This site on L-fuculose-phosphate aldolase asks a binder to deal with mixed chemistry: nonpolar side chains lie among charged and polar ones, on a surface made partly of helices and partly of loops. Covering the former must not leave the latter buried without partners.

Target sequence: MSTYDDAHIRTEIVEICKKMADQGLVAGTEGNVSARADGGTVLMTPSGYNKGDITADMLLRLTPDGNVVEGDLAPTSEKWMHLEFYKQRPKSNGVAHGHPVYCTAFAAAHRDLPHNILPELVAVIGQIATVPYGRPSSAKLAEALAPYVLRHNVFLLENHGATAVGANVRDAFHRLQVAEAYAKTVWAAEALGGVKPMTMAQVADLPLPSFE

Starting design, a 94-residue minibinder: SNGGPISPEDQAEAAKLKAEFEELRDKLDATIIEKNKGATDEIYAKLRDILARSESVFKQLLAISEKYGDPDELGDVLFSTAVLISRTKWQLAN

In silico complex, binder last:
């Protein structure tokens, strides 16, 4: 159960949206952020706004079935992706989606990010999924994600972007940040001959990620 | 044979263990879906069975891997099995 009250959750979504815009994890009107809130509802960013311009009053409250019950703006066109996470993962209370350049490059190239490369990646997010293409802004995206939701914390979305889920919206955002830094590292390592995985003895010595 | 190519016999055993991992992964996903609808003693018994079998798969794969000097080709399934164990433990604790 989330310990955040409604006003705190709204403030945190706005803060994370600002950070995503400032750090280039989104551009233009791209990206969307949500958090689980009171009564099983979800607070979610509106469609068509720069994430740096989002205010608490602009957020929409949705039921698990996708009905808007509070707010005057149109919800993100990717609402079904966010709701799929909350449907399958009752302990997860935050979802962050953007188009971080390096993660998106791997998604566009249809190339998996290797695991076992960096200790903090293993401990924070585990194995990153590459999810087959589902049309952005549609229920098809949620359908493409559905088989992966229980197994991963970060999802490369082919020809689209990346999404992270976490215990709260801040945790989801941190997982997206780590994934982007990792993707950039893997990309840079190609110039040095590529990455070399850790041994299983080295991996076995590390804590594994939570699936909140 | 440390560091040499995996023998055909051990390759076949690794393939069998990978297939069991995939079965356990699918069973865990299904069990979590059931648990989300209402946790029961039967569900926790399924989780404990998945954990025991997953730990057995991991130990056997690790033994093969160490015999051959931790070959790259076993790294992915070993890591994935460790994640499966972690996911299962998390479900048992929560």
């Amino acid at each position: 159960m989330s310990t955040y009250d409604d006003a705190h959750i709204r403030t945190e979504i706005v803060e994370i949206c600002k950070k995503m815009a400032d750090q280039g994890l989104v551009a233009g009107t791209e990206g969307n952020v949500s958090a689980r809130a009171d009564g099983g509802t979800v607070l979610m960013t509106p469609s068509g706004y720069n994430k740096g311009d989002i205010t608490a009053d602009m957020l929409l409250r949705l039921t698990p079935d996708g009905n808007v019950v509070e707010g005057d703006l149109a919800p993100t066109s990717e609402k079904w992706m966010h709701l799929e996470f909350y449907k399958q993962r009752p302990k997860s209370n935050g979802v962050a989606h953007g188009h971080p350049v390096y993660c998106t490059a791997f998604a566009a190239a249809h190339r998996d990010l290797p695991h076992n490369i960096l200790p903090e990646l293993v401990a924070v997010i585990g194995q990153i999924a590459t999810v087959p293409y589902g049309r952005p802004s549609s229920a098809k995206l949620a359908e493409a994600l559905a088989p992966y939701v229980l197994r991963h914390n970060v999802f490369l979305l082919e020809n689209h972007g990346a999404t992270a889920v976490g215990a709260n919206v801040r945790d989801a955002f941190h997982r997206l940040q780590v994934a982007e830094a990792y993707a950039k590292t893997v990309w840079a390592a190609e110039a040095l001959g590529g990455v070399k995985p850790m041994t299983m003895a080295q991996v076995a010595d590390l804590p594994l990620p939570s699936f909140e | 044979s440390n560091g040499g190519p995996i023998s055909p016999e051990d390759q076949a055993e690794a393939a069998k263990l990978k297939a069991e991992f995939e079965e356990l992964r699918d069973k865990l996903d299904a069990t979590i879906i059931e648990k989300n609808k209402g946790a029961t003693d039967e569900i926790y018994a399924k989780l404990r069975d998945i954990l025991a079998r997953s730990e057995s798969v991991f130990k056997q794969l690790l033994a093969i891997s160490e015999k051959y000097g931790d070959p790259d080709e076993l790294g992915d399934v070993l890591f994935s099995t460790a994640v499966l164990i972690s996911r299962t433990k998390w479900q048992l604790a929560n």

All complexes described here are predicted, and each effect on binding is computed from those models rather than measured.

At the start, binder helix 1 forms salt bridges from D26 and D29 to target R151, and helix 2 rests against target M200. On helix 3, binder F79 covers a patch around target H115, binder R87 hydrogen-bonds to the backbone of target L150, and binder W90 lies against the target's C-terminal loop. Each variant is made from, and compared with, the baseline, meaning the best design up to that point. Mutations always refer to the binder.

D76P/R87A ranks far lower than the starting design. Binder R87 lies against target R151 and F211 as well as bonding to L150, whereas binder D76 only grazes target H115. The variant cannot be placed reliably on the target, so its contacts are unknown. Losing the arginine's interactions and putting a proline into helix 3 are both plausible causes, and the pair does not separate them.

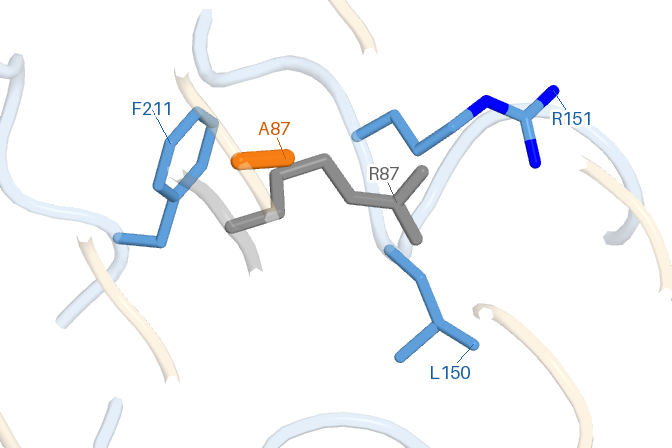
R87A is shown with target L150, R151 and F211, with the old side chain in gray, the new one in orange and target residues in blue. In every panel, a dashed line is a polar contact in that particular model; the discussion ignores those that don't recur across predictions.

S86A scores above the starting design and becomes the baseline. Serine and alanine at this helix 3 position both sit against target L208, so the partner is unchanged. The likely benefit is that a methyl group suits a leucine neighbour better than a hydroxyl, which is costly to take out of water.

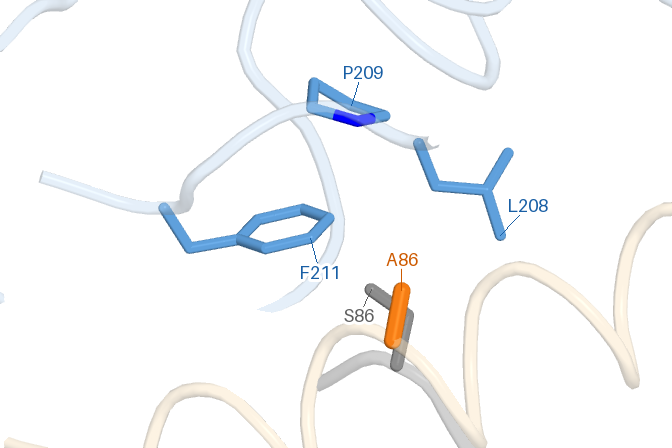
S86A is shown beside target L208, P209 and F211.

With F79H/S80H, predicted binding is weaker. Binder F79 spreads across target H115, N116, V122, G126, Q127 and V203, while histidine reaches only H115 and N116, adding a hydrogen bond to the latter. Binder H80 keeps the serine's hydrogen bond to target Q127 and also leans on that residue. The added polar contact may not repay the lost nonpolar cover, though either mutation could be responsible.

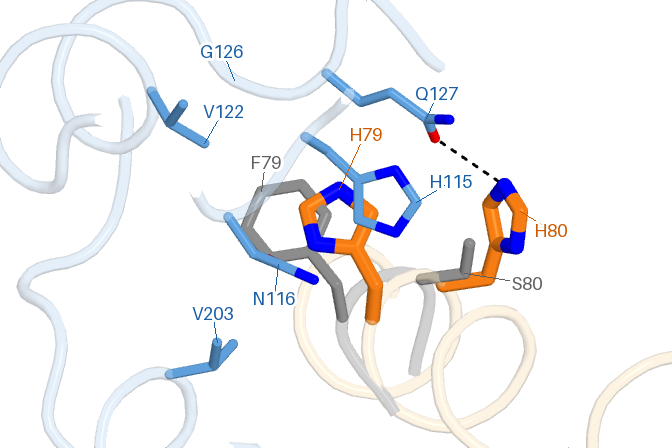
F79H/S80H is shown with target H115, N116, V122, G126, Q127 and V203.

R87Q scores far below the baseline. Glutamine preserves the hydrogen bond to the target L150 backbone and the contact with target F211, but no longer lies against target R151. The salt bridge from binder D26 to R151 also disappears. This suggests that the arginine, despite the like charge, helps hold R151 where helix 1 can pair with it.

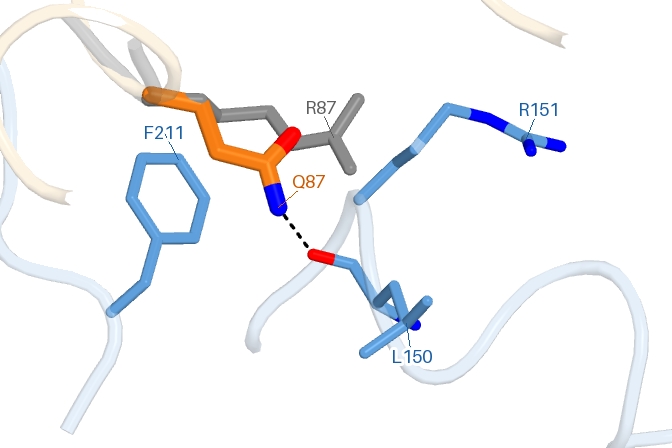
R87Q is shown near target L150, R151 and F211.

G75V/F79M ranks higher, and both mutations join S86A in the baseline. On helix 3, glycine 75 has no consistent partner, whereas valine meets target M200. Methionine 79 gives up most of the phenylalanine's patch, keeping target H115 and also reaching M200. Elsewhere, binder D70 gains a hydrogen bond to the M200 backbone, binder V83 meets target F211, and binder K35 comes near the like-charged target K91. Better enclosure of M200 is a reasonable explanation, but neither mutation can be credited alone.

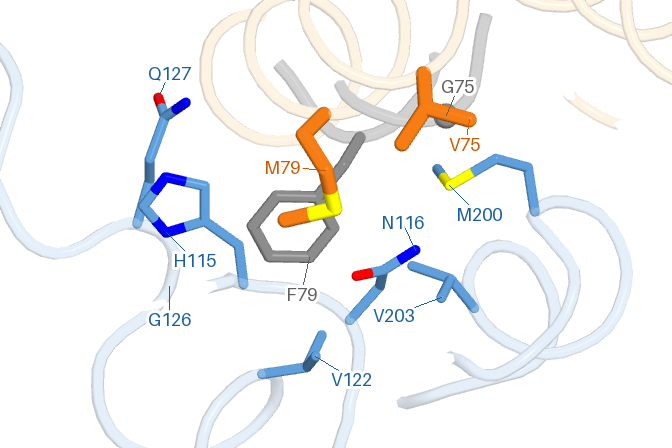
G75V/F79M is shown among target residues including H115, Q127, M200 and V203.

Predicted binding is much weaker for M79K/A86E. Lysine loses the methionine's contacts with target H115 and M200. Where alanine rests on target L208, glutamate only skims V203, L208 and P209. The binder shifts, parting its F58 from target A204 and its L62 from target M200, and breaking the hydrogen bond made by its D70. Charged side chains probably fit poorly against this largely nonpolar surface.

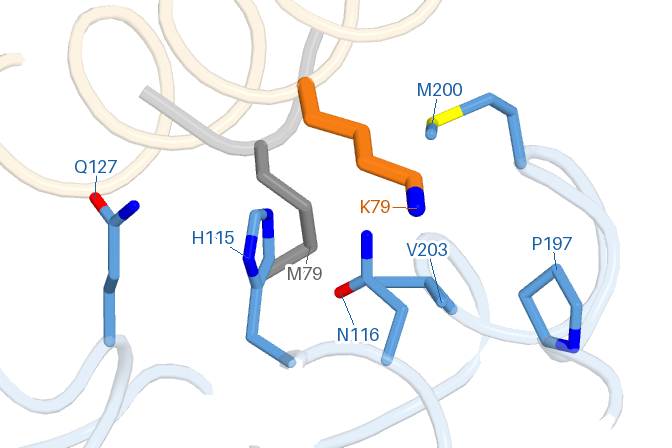
M79K is shown with target residues including H115, N116, M200 and V203.

F58Y/M79I falls far below the baseline. On helix 2, binder F58 lies against target A204, while tyrosine makes only a glancing contact with target M200. Isoleucine 79 retains target H115 and M200 and adds N116, but binder V83 leaves target F211. The added hydroxyl or the stiffer, branched isoleucine may disturb the fit, although these modest contact changes do not fully explain so large a drop.

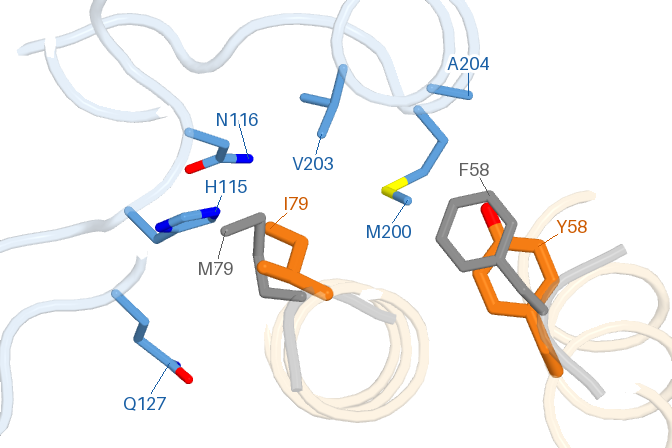
F58Y/M79I is shown with target residues including H115, N116, M200 and A204.

N36W/E66V ranks much lower. Binder N36, on helix 1, hydrogen-bonds to the backbone of target Q88 and touches target P90. Tryptophan touches both but makes no such bond. On helix 2, binder E66 only brushes target A201, and valine has no lasting contact. Trading a small hydrogen-bonding amide for a bulky ring seems the likelier cause, though it is not tested alone.

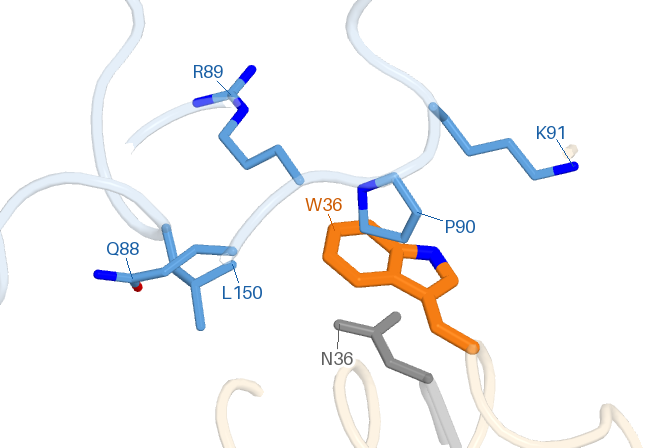
N36W is shown beside target Q88, R89, P90, K91 and L150.

For D26P/D76K, predicted binding is weaker than for the baseline. Proline removes the salt bridge from binder D26 to target R151 and may also distort helix 1. Binder D76 makes only marginal contact with target Q127, and lysine finds no stable partner. The contacts point toward position 26, without ruling out an effect of the charge reversal.

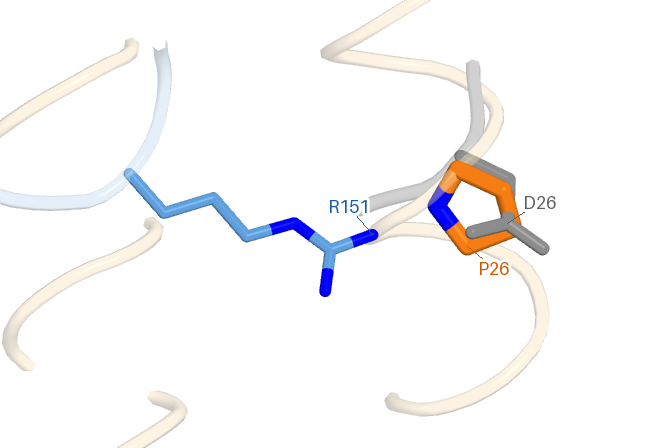
D26P is shown with target R151.

R25D/R87E scores far below the baseline. Both binder arginines sit close to target R151, so acids might seem a better match, and binder D25 does form a salt bridge and a backbone hydrogen bond with it. Binder E87, however, keeps only target F211, losing the bond to the L150 backbone and the contact with R151. Binder D26 also loses its salt bridge, and binder S80 its hydrogen bond to target Q127. New contacts, including binder L28 against R151, apparently cannot replace that network.

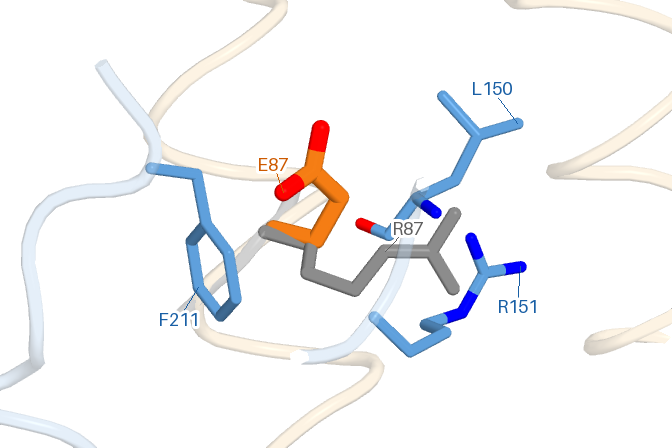
R87E is shown with target L150, R151 and F211.

I85H ranks about level with the baseline and is not carried forward. Neither side chain at this helix 3 position has a consistent target contact, which probably explains the tolerance. Nearby, binder M79 trades target M200 for G126 and binder D70 settles against M200, with no clear net effect.

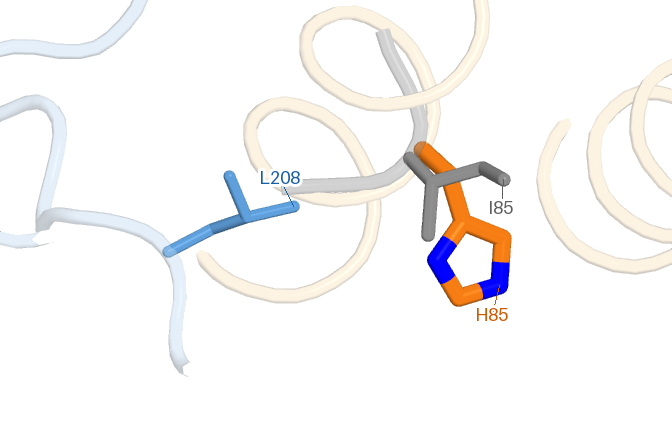
I85H is shown with target L208.

D29E ranks lower. Glutamate keeps the aspartate's salt bridge to target R151, but binder D26 loses its own bridge to that arginine, and binder I32 comes away from target L150. Since the charge is unchanged, the extra methylene presumably alters the spacing between helix 1 and the target, at its neighbours' expense.

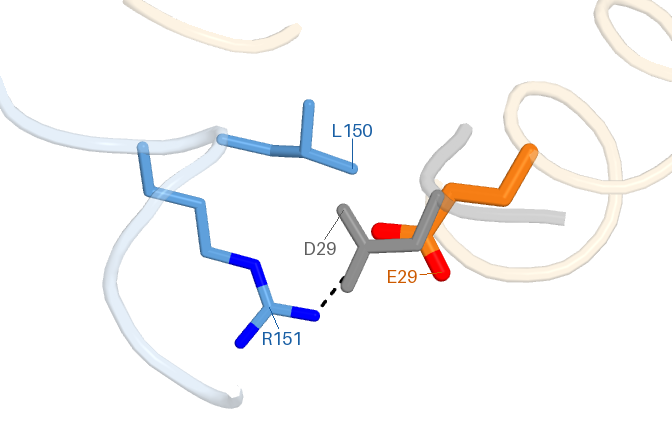
D29E is shown beside target L150 and R151.

A86G/N94D leaves predicted binding about the same, and the baseline stays as it is. Glycine gives up most of the alanine's contact with target L208, and binder V83 loses touch with target Q127. At the binder's C terminus, aspartate lies against target K91 and forms a salt bridge in place of a backbone hydrogen bond. A loss and a gain may cancel, or both may be small.

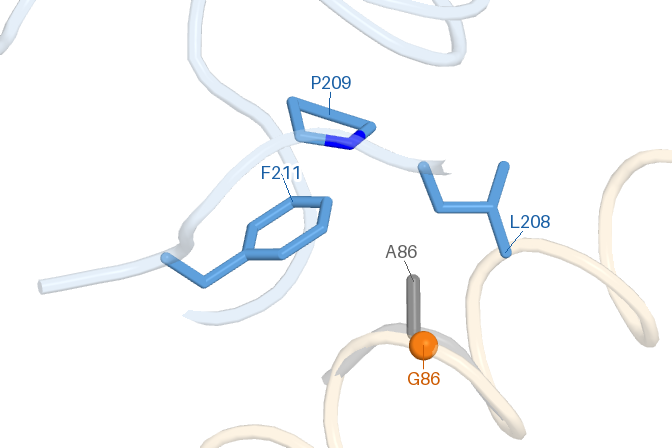
A86G is shown near target L208, P209 and F211.

R87W scores far below the baseline. No dependable binding arrangement emerges, so there is nothing to compare with the arginine's contacts to target L150, R151 and F211. A broad, rigid indole probably cannot stand in for a long, flexible side chain with a hydrogen-bonding tip.

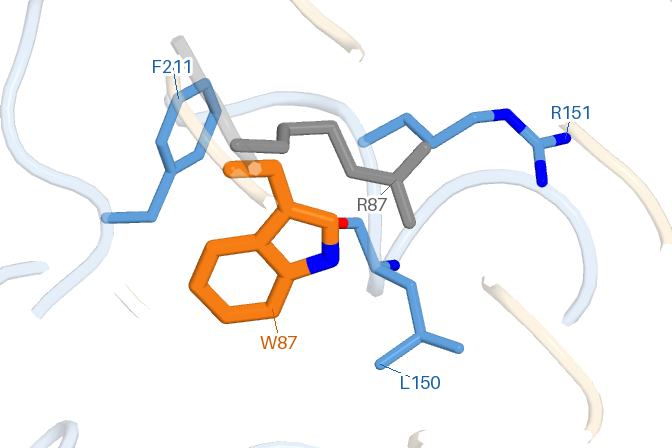
R87W is shown beside target L150, R151 and F211.

With A82L, predicted binding is much stronger, and the mutation is carried forward. Alanine on helix 3 scarcely reaches target L208, whereas leucine nestles against both V203 and L208. Binder D70 also gains packing against target M200. The larger nonpolar side chain probably fills a space that alanine leaves open.

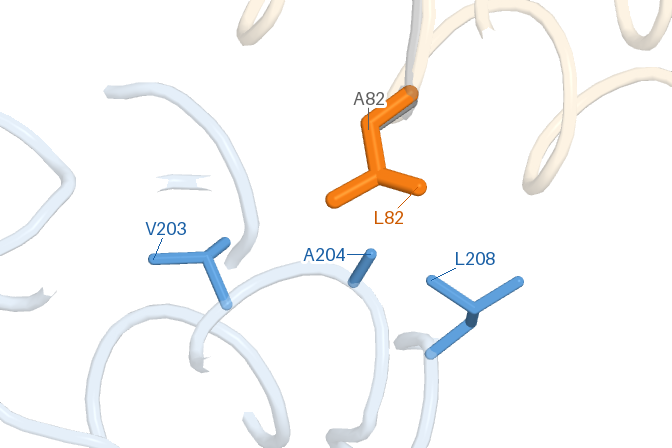
A82L is shown with target V203, A204 and L208.

The best design overall is G75V/F79M/A82L/S86A, which ranks far higher than the start and has a confidently predicted interface.

Its sequence is: SNGGPISPEDQAEAAKLKAEFEELRDKLDATIIEKNKGATDEIYAKLRDILARSESVFKQLLAISEKYGDPDELVDVLMSTLVLIARTKWQLAN

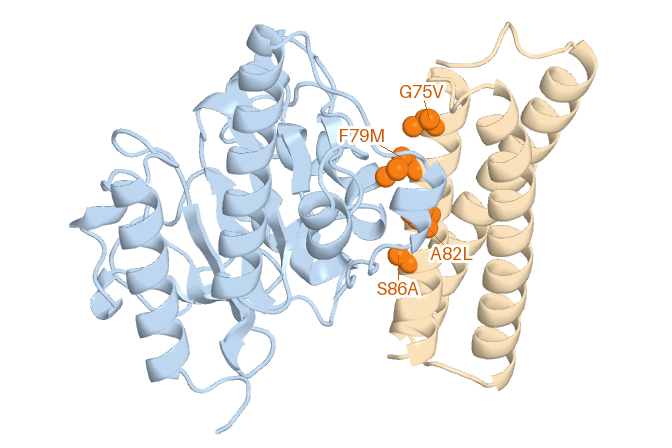
The whole final complex is shown with the target in pale blue, the binder in pale orange and the side chains that differ from the start as orange spheres.

The predictions favor a nonpolar face on helix 3 against target M200, V203 and L208. Leucine at binder position 82 and alanine at 86 each have support from a single mutation, while V75 and M79 are supported as a pair. Binder F58, L62 and L78 extend this surface. Binder V83 and W90 meet target F211, though no variant tests them.

On the polar side, the predictions favor arginine at binder position 87, since every variant replacing it ranks far lower, even one that keeps its hydrogen bond to the target backbone. They also favor aspartates at binder positions 26 and 29 facing target R151, and the hydrogen bonds from binder N36 to target Q88 and binder S80 to target Q127. The evidence for positions 26, 36 and 80 comes only from paired mutations.

Avoid lengthening the acid at binder position 29, or replacing R87 merely because a like charge is nearby. Paired mutations also argue, less directly, against prolines in the contacting helices, charges at binder positions 79 and 86, and a bulky ring at 36.